The binder covers a surface made of short strands, the loops around them and the end of a helix, where positively charged side chains lie among aromatic rings and glycines. It belongs to a CHC2 zinc finger domain-containing protein from Bacteroidaceae, and the sequence here may be just one domain. The binder is an antibody Fv, numbered sequentially along each chain. All structures and binding effects below come from computation, with nothing measured.

Target: MNIETAKQINLADYLHSLGYSPVKQQGINLWYKSPLREETEASFKVNTERNQWYDFGLGKGGGIIELAAHLYATDHVPYLLERIAEQTPHVHPVSFFYGTHALPISIC

Starting design: VH: EVKLVESGGGLVQPGGSRKLSCAASGFTFSDYFMAWVRQAPGKGPEWVAFILDYGDDAYYADTVTGRFTISRENAKNTLYLEMSSLRSEDTAMYYCARNKDDGYDLNALDYWGQGTSVTVSS VL: DVVMTQTPLSLPVSLGDQASISCRSSQSLSYRFLPADLHWYLQKPGQSPKLLIYKASNRDSGVPDRFSGSGSGTDFTLKISRVEAEDLGVYFCSQTRGGSYTFGGGTKLEIK

Folding the sequences together gives this model.
């Protein structure tokens, strides 16, 4: 998986694969309890037209790669792309795929 | 060279309204979060509002929520602050400021304008 | 809400002295692997604030290396190794970890 392929992954679908669902929708915006911190209010927003998120409680935002950087606590892009590919088996980087689906999402 | 030039301040009576403008140049305005910060005489800065780079997400200090509206026109490189129901405690120098980096995060305010003065007095 | 407390309120110095200014937050400004969301500004008389240090320890472009920032969690320090006349003014810390911009009350650096 490369950066351009990863950026095409729908952010709400990625969040769903991680076990997060929106608590409300306002037009093109989906609101979540933040996947980045323990908290009680829905302060994490996904703009579905831009495919970008912003967490109003943290002052942090970005696309899928930036979200993964926060989740995995690193800015090592090759590692992050691997983790995204494991969670999104329907998006297949050419070098990662040998005629089967992407690596399973389980640890190991 | 980055420049931010505020305008629209002046004397206004309590309960009145005022619209501030900030003309931006020297950078790709649409790539940056922008903020309004005010400073009352003899006091430290107080953040008023910020707006995300594409303009439809904004956040306000509790002291101004419901009375002030931040907006931007990216095609005109202009940031706005509409103020209504003005009070004496809104008297301050109002600064337009740029969030550092064209990324997605709140960061330091790396460029500030010269400010425009708003005085709320009878 | 995050409260930023600066000490001292006033710091009289002689030119060439080292100066040290403290900033304390009511909540941790650390976040995972990222630098702390603590920033320092200088406001000279009659001017708008100017950024000195961002993310606790990074000097903004054009800031002399006699300025250094340090700290983590809730306790942060700005040091000036050799104070020059152009360094006089009011120093403000600020935080962005809480999703907004919160400023300290300021420290006035002035001549003895």
């Amino acid at each position: 998986m490369n950066i351009e392929t990863a950026k095409q992954i729908n952010l709400a679908d990625y969040l769903h694969s991680l076990g997060y669902s929106p608590v409300k929708q306002q037009g093109i915006n989906l609101w979540y309890k933040s996947p980045l911190r323990e908290e009680t209010e829905a302060s994490f927003k996904v703009n579905t037209e831009r495919n970008q998120w912003y967490d109003f409680g943290l002052g942090k935002g970005g696309g899928i790669i930036e979200l993964a950087a926060h989740l995995y606590a690193t800015d090592h892009v090759p590692y992050l792309l691997e983790r995204i590919a494991e969670q999104t088996p329907h998006v297949h980087p050419v070098s990662f795929f040998y005629g089967t689906h992407a690596l399973p999402i389980s640890i190991c | 060279e980055v420049k931010l030039v505020e305008s629209g301040g002046g004397l206004v009576q309590p309960g009145g309204s005022r619209k501030l403008s900030c003309a931006a140049s020297g950078f790709t305005f649409s790539d940056y979060f922008m903020a309004w910060v005010r400073q009352a005489p003899g006091k430290g800065p107080e953040w008023v509002a910020f707006i995300l780079d594409y303009g439809d997400d904004a956040y306000y200090a509790d002291t101004v929520t419901g009375r002030f509206t931040i907006s931007r026109e990216n095609a005109k490189n202009t940031l706005y602050l509409e103020m209504s129901s003005l009070r004496s405690e809104d008297t301050a120098m109002y600064y337009c400021a740029r969030n550092k980096d064209d990324g997605y995060d709140l960061n330091a305010l790396d460029y500030w304008g010269q400010g425009t003065s708003v005085t709320v007095s009878s | 809400d995050v409260v930023m407390t600066q000490t001292p309120l006033s710091l009289p110095v002689s030119l060439g002295d080292q100066a040290s200014i403290s900033c304390r937050s009511s909540q941790s400004l650390s976040y995972r692997f990222l630098p702390a969301d603590l920033h320092w500004y200088l406001q000279k008389p009659g001017q708008s604030p100017k950024l000195l240090i961002y993310k606790a320890s990074n000097r903004d472009s054009g800031v002399p290396d006699r300025f250094s920032g340090s700290g983590s969690g809730t306790d942060f320090t700005l040091k000036i190794s050799r104070v020059e006349a152009e360094d006089l003014g009011v120093y403000f810390c600020s935080q962005t970890r809480g999703g907004s911009y919160t400023f300290g009350g300021g420290t006035k650096l002035e001549i003895k």

Binder residues are labelled heavy or light. Each mutant is compared with the baseline, the best design so far, which is initially the starting design.

Relative to the baseline, light Leu34Phe with light Gly98Thr is predicted to favor complex formation. In CDR-L1, the leucine rests against target Lys60, whereas the phenylalanine meets target His70, plausibly a good partner for an aromatic ring. Light position 98 only grazes target Phe56 and Gly57 before and after, and heavy Phe50 loses contact with target Tyr54. Neither substitution can be credited alone, and both enter the baseline.

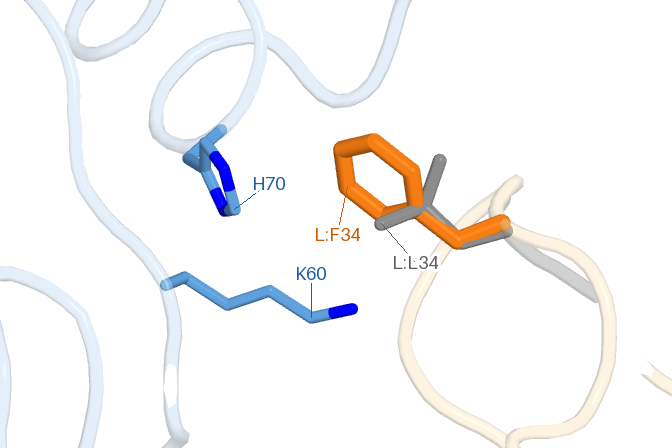
Light Leu34Phe is shown near target Lys60 and His70, with the old side chain gray, the new one orange and target residues blue. Here and below, any dashes link polar atoms that lie close in one sampled model; the description keeps to bonds found in a majority of the models.

Heavy Asp105Gly is computed to be highly unfavorable for binding. This CDR-H3 aspartate lies against target Lys60 and hydrogen-bonds to the backbone of target Gly61. The mutant cannot be placed reliably on the target. Glycine has no side chain to make these contacts and may also loosen the loop, so the loss could have more than one source. The aspartate stays.

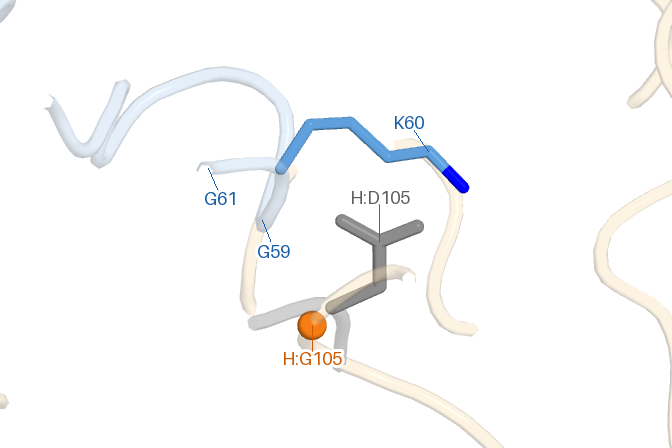
Heavy Asp105Gly is laid onto the earlier pose, beside target Gly59, Lys60 and Gly61.

The expectation for light Phe33Leu with light Gly99Leu is weaker binding. The phenylalanine covers target Ala69, Ala73, Thr74 and Asp75, and its replacement trades Asp75 for His70. Light position 99 remains at the fringe of the interface. The whole binder shifts: heavy Asp31 reaches target Arg50 and heavy Asp53 pairs with target Lys45, but heavy Leu52, Tyr54 and Asp57 lose their packing against target Tyr54, Arg50 and Lys45, respectively. The new contacts apparently fail to repay those lost, and the pair is dropped.

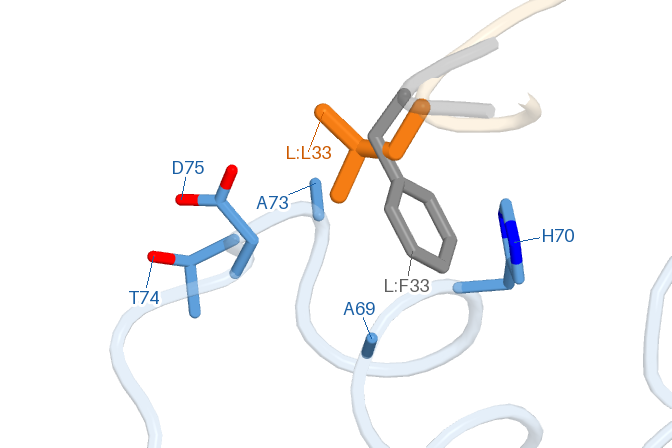
Light Phe33Leu is shown with target Ala69, His70, Ala73, Thr74 and Asp75, the old binder laid onto the new pose.

If heavy Leu106Glu is made, binding is predicted to be poorer. Both residues sit against target Gly59 and share a backbone-to-backbone hydrogen bond with it, so the contacts do not explain the difference. One possibility is the cost of drawing a carboxylate partly out of water without a positive partner. The baseline keeps leucine.

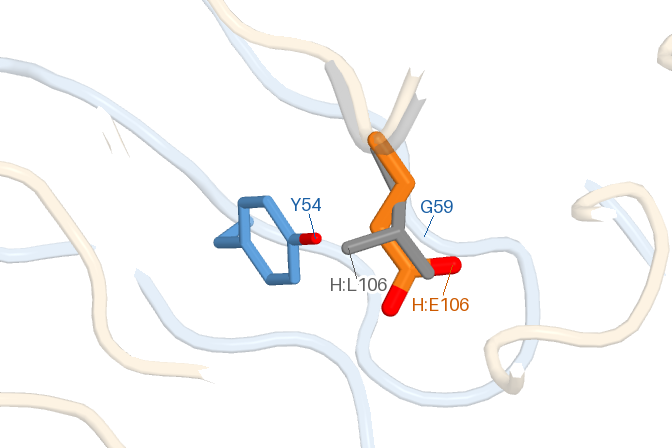
Heavy Leu106Glu appears with target Tyr54 and Gly59.

With heavy Asp105Asn in place, modelled binding rises. Asparagine preserves both the packing against target Lys60 and the hydrogen bond to the target Gly61 backbone. Elsewhere, heavy Phe50 regains target Tyr54, and light Lys55 is no longer close to the like charge of target Lys60. Taken with the glycine mutant, this suggests that the position benefits from a compact polar side chain and needs no negative charge, even beside a lysine. Asparagine is carried forward.

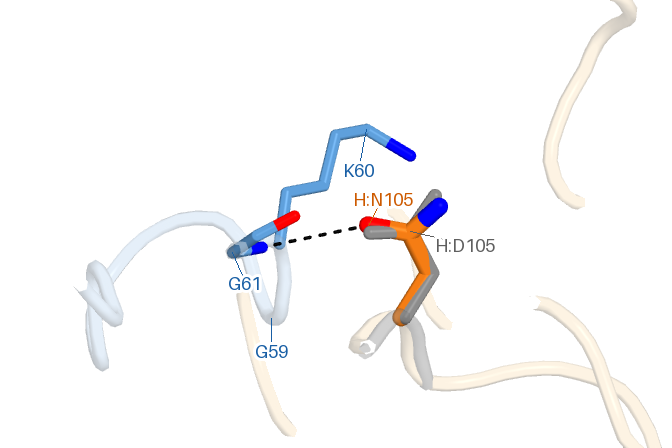
Heavy Asp105Asn appears with target Gly59, Lys60 and Gly61.

Against this baseline, heavy Asp101Lys with light Arg32Ile seems, in the model, to favor complex formation. The arginine touches target His70 and hydrogen-bonds to the backbones of target Leu36 and His70; isoleucine instead makes a nonpolar contact with target Ala73. Heavy position 101 has no lasting target contact in either form, though nearby heavy Tyr104 now leans on target Arg50. The gain could come from hydrophobic packing, an indirect effect on CDR-H3, or both. The pair joins the baseline.

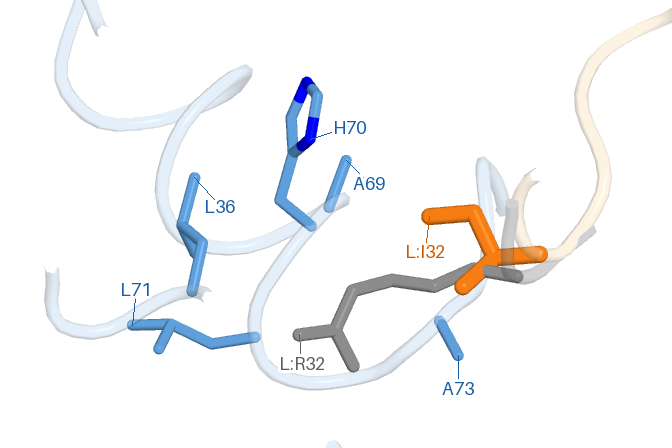
Light Arg32Ile is shown among target Leu36, Ala69, His70, Leu71 and Ala73.

Heavy Asp57Thr with heavy Leu106Asp is predicted to be very unfavorable for binding. The CDR-H2 aspartate forms a salt bridge with target Lys45 and touches target Phe56, while the leucine lies on target Gly59. No dependable structure emerges for the mutant. Threonine cannot supply the salt bridge, and heavy position 106 again receives an acid, so either could be responsible. Neither is kept.

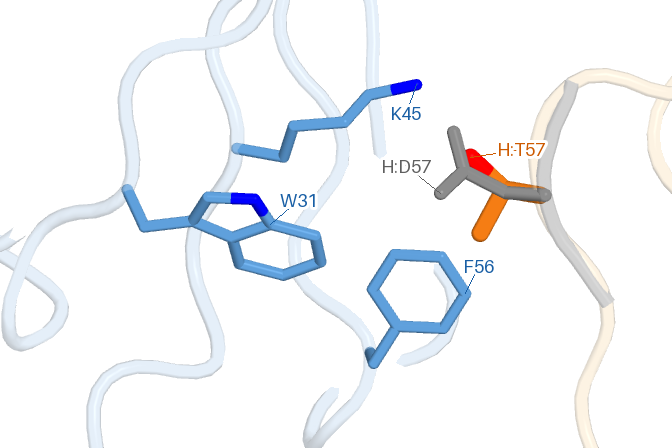
Heavy Asp57Thr is laid onto the earlier pose, near target Trp31, Lys45 and Phe56.

Light Phe34Tyr with light Arg97Thr is expected to leave binding about unchanged. Tyrosine keeps the ring contact with target His70, adds a hydrogen bond to it and also reaches target Lys60. Light position 97 just brushes target Gly57 and Leu58 either way. An added hydrogen bond need not bring a net gain, since its partners must give up bonds to water; the substitutions might also offset each other. The baseline stands.

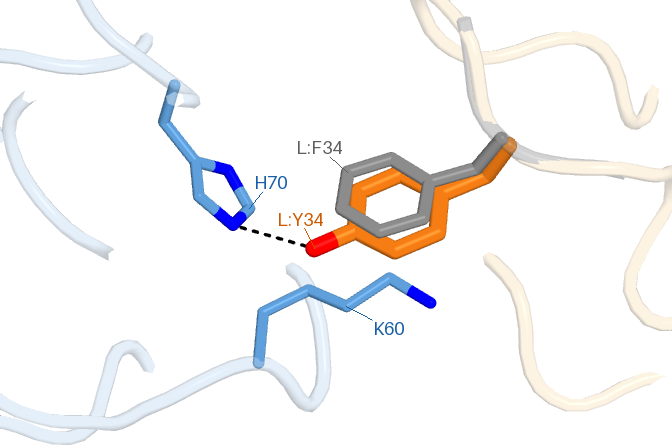
Light Phe34Tyr appears with target Lys60 and His70.

If heavy Tyr104Gln and light Phe33Ser are made, computed binding is far poorer. The tyrosine contacts target Arg50, Gln52 and Gly61, hydrogen-bonding to Arg50 and, backbone to backbone, to Gly61. The phenylalanine spans the patch around target Ala73. The mutant's placement is uncertain, but exchanging broad rings for smaller polar groups probably costs packing on both chains. Both rings stay.

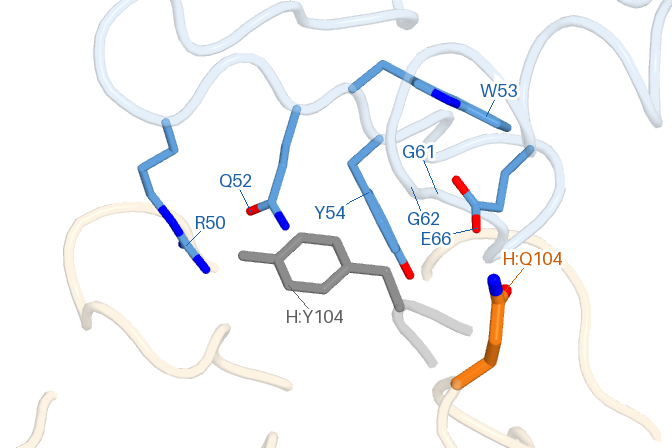
Heavy Tyr104Gln is laid onto the earlier pose, among target residues including Arg50, Gln52 and Gly61.

With light Asp37Thr in place, predicted binding falls sharply. The aspartate forms a salt bridge with target Lys60, which threonine hardly reaches. Light Tyr31 also loses its contact with that lysine, and heavy Asp56 its hydrogen bond to target Asn47. Because this substitution comes alone, it points clearly to light position 37, where the carboxylate may both balance the lysine's charge and hold it in place for neighbors. The aspartate is retained.

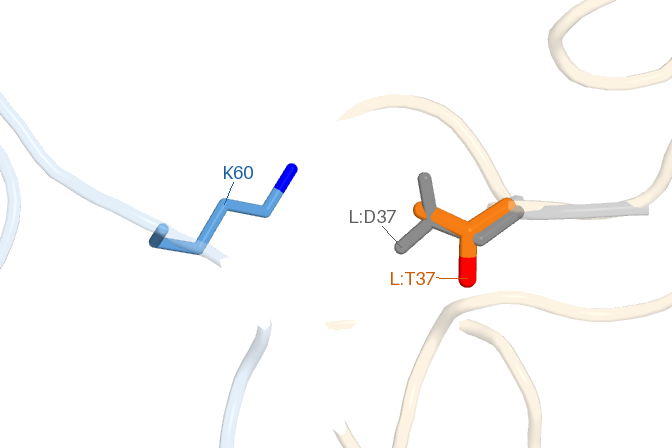
Light Asp37Thr is shown beside target Lys60.

Relative to the baseline, heavy Leu52Glu with light Phe34Arg is predicted to strongly disfavor complex formation. The leucine lies against target Tyr54 and the phenylalanine against target His70. The new contacts cannot be read with confidence. Both substitutions put charge where a nonpolar group meets a ring, and the arginine might also be repelled by target Lys60. The mutant is set aside.

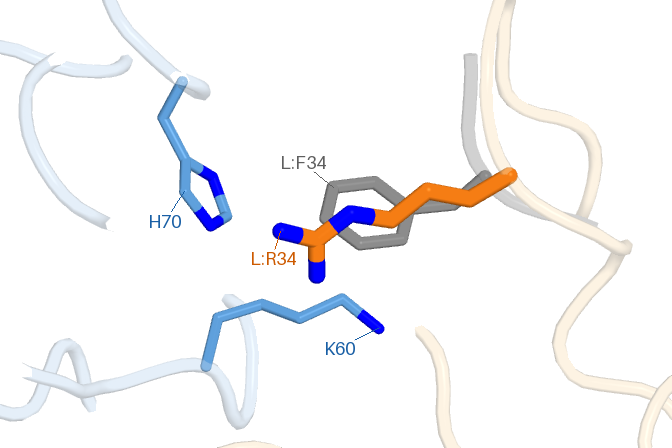
Light Phe34Arg is laid onto the earlier pose, with target Lys60 and His70.

Heavy Tyr54His with light Gly99Glu is modelled as highly unfavorable for binding. The tyrosine rests on target Arg50, and the CDR-L3 glycine skims target Phe56 through Gly59. Without a trustworthy model of the mutant, the reasons are tentative: histidine offers the arginine a smaller ring, and glutamate may crowd the target's loop. Neither is adopted.

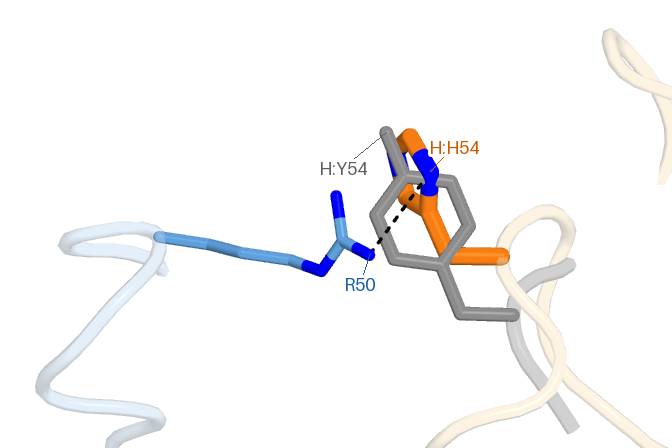
Heavy Tyr54His is shown beside target Arg50.

The prediction for heavy Leu52Tyr with heavy Tyr104His is much weaker binding. The leucine's partner is target Tyr54, while heavy Tyr104 reaches across target Arg50, Gln52 and Gly61. How the mutant would sit is unresolved. Tyrosine may be too bulky at the first site, or histidine too short at the second. The baseline is unchanged.

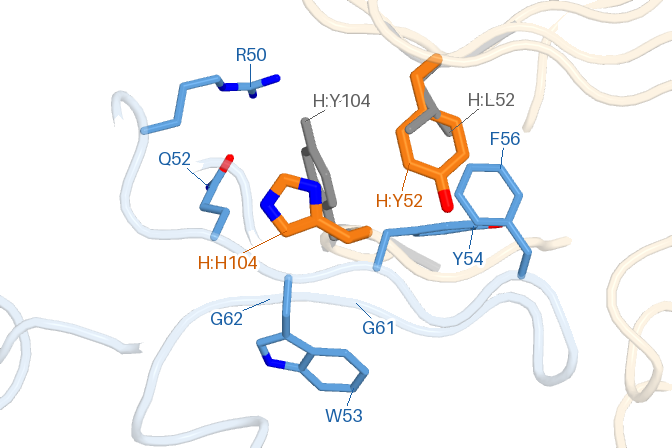
Heavy Tyr104His and Leu52Tyr are laid onto the earlier pose, among target residues including Arg50, Gln52, Tyr54 and Gly61.

If heavy Phe33Leu and heavy Tyr54Asp are made, binding is expected to be far poorer. In the baseline, the CDR-H1 phenylalanine meets target Tyr54, and the heavy-chain tyrosine meets target Arg50. An aspartate could in principle pair with that arginine, yet the mutant finds no convincing arrangement. Lost aromatic surface at either site is a plausible cause, and both substitutions are discarded.

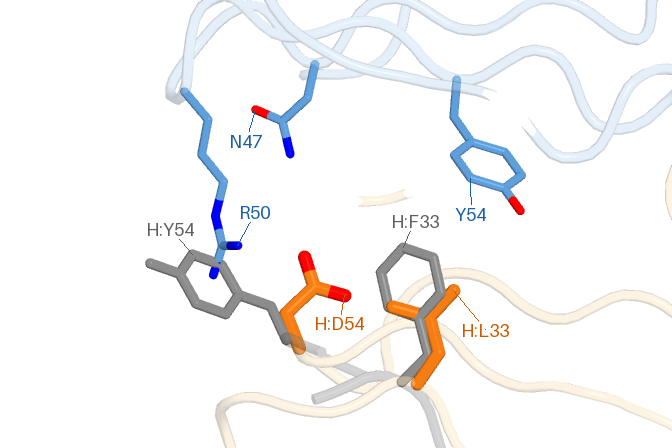
Heavy Tyr54Asp and Phe33Leu appear with target Asn47, Arg50 and Tyr54.

With heavy Asn105Trp and light Phe33Pro in place, computed binding falls. Tryptophan still touches target Lys60 and extends to His70, but lacks the hydrogen bond to target Gly61. Proline keeps target Ala73 and Thr74 while releasing Asp75 and Ala69, the latter picked up by light Phe34. Farther away, heavy Asp56 loses its bonds to target Lys45 and Asn47, and heavy Tyr104 its packing with target Arg50. The disturbance seems to spread across the interface, and the pair is not kept.

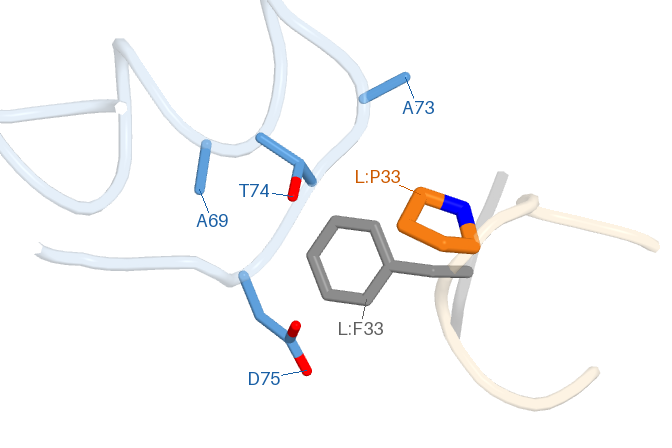
Light Phe33Pro appears with target Ala69, Ala73, Thr74 and Asp75.

Compared with the baseline, heavy Phe33Asn with light Gly99Ala is predicted to greatly disfavor complex formation. Asparagine removes the ring that meets target Tyr54, and alanine adds a methyl group where glycine passes target Phe56 through Gly59. The mutant has no reliable bound geometry, so lost packing cannot be separated from possible crowding or backbone strain. Neither substitution is carried forward.

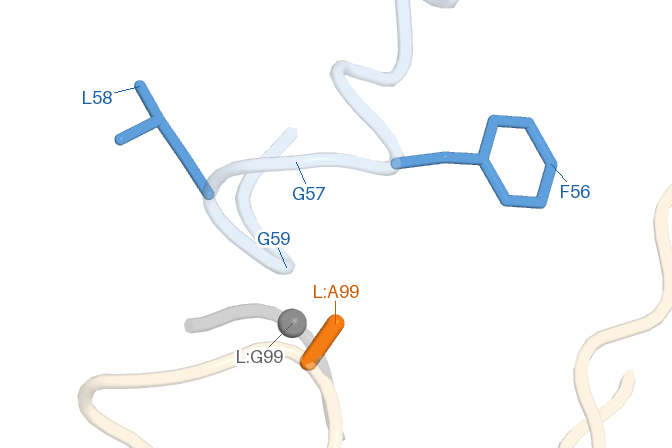
Light Gly99Ala is shown with target Phe56, Gly57, Leu58 and Gly59.

The best design overall carries heavy Asp101Lys and Asp105Asn, together with light Arg32Ile, Leu34Phe and Gly98Thr. It is predicted to bind far better than the starting design, and its interface is modelled with confidence. Light Lys55 again lies near target Lys60, so relief of that repulsion is unlikely to explain the overall gain.

Final design: VH: EVKLVESGGGLVQPGGSRKLSCAASGFTFSDYFMAWVRQAPGKGPEWVAFILDYGDDAYYADTVTGRFTISRENAKNTLYLEMSSLRSEDTAMYYCARNKKDGYNLNALDYWGQGTSVTVSS VL: DVVMTQTPLSLPVSLGDQASISCRSSQSLSYIFFPADLHWYLQKPGQSPKLLIYKASNRDSGVPDRFSGSGSGTDFTLKISRVEAEDLGVYFCSQTRTGSYTFGGGTKLEIK

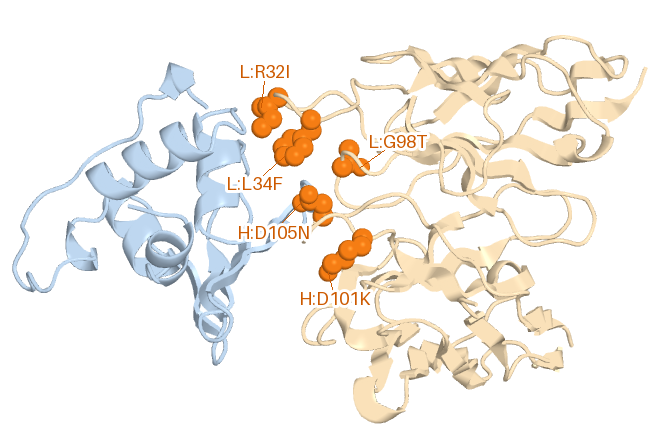
The final complex is shown with the target pale blue, the binder pale orange and side chains that differ from the start as orange spheres.

Against this target, the predictions favor a binder that engages both the side chain of target Lys60 and the backbone on either side of it. Single substitutions give the firmest guidance: aspartate at light 37 for the salt bridge, a compact neutral hydrogen-bonding residue such as asparagine at heavy 105, and leucine in preference to an acid at heavy 106.

The remaining preferences rest on modelled contacts and paired substitutions, and are less certain. Target Tyr54 and Phe56 suit the nonpolar surfaces of heavy Phe33, Phe50, Leu52 and Tyr59. Target Arg50 takes heavy Tyr54, Tyr104 and Asp53, while target Lys45 takes heavy Asp56 and Asp57. Around target His70 and Ala73, the predictions favor aromatic residues at light 31, 33 and 34, with isoleucine at light 32. They argue against shrinking the interface rings, putting charge into nonpolar contacts, removing the acids that pair with target lysines, or adding a side chain at light Gly99.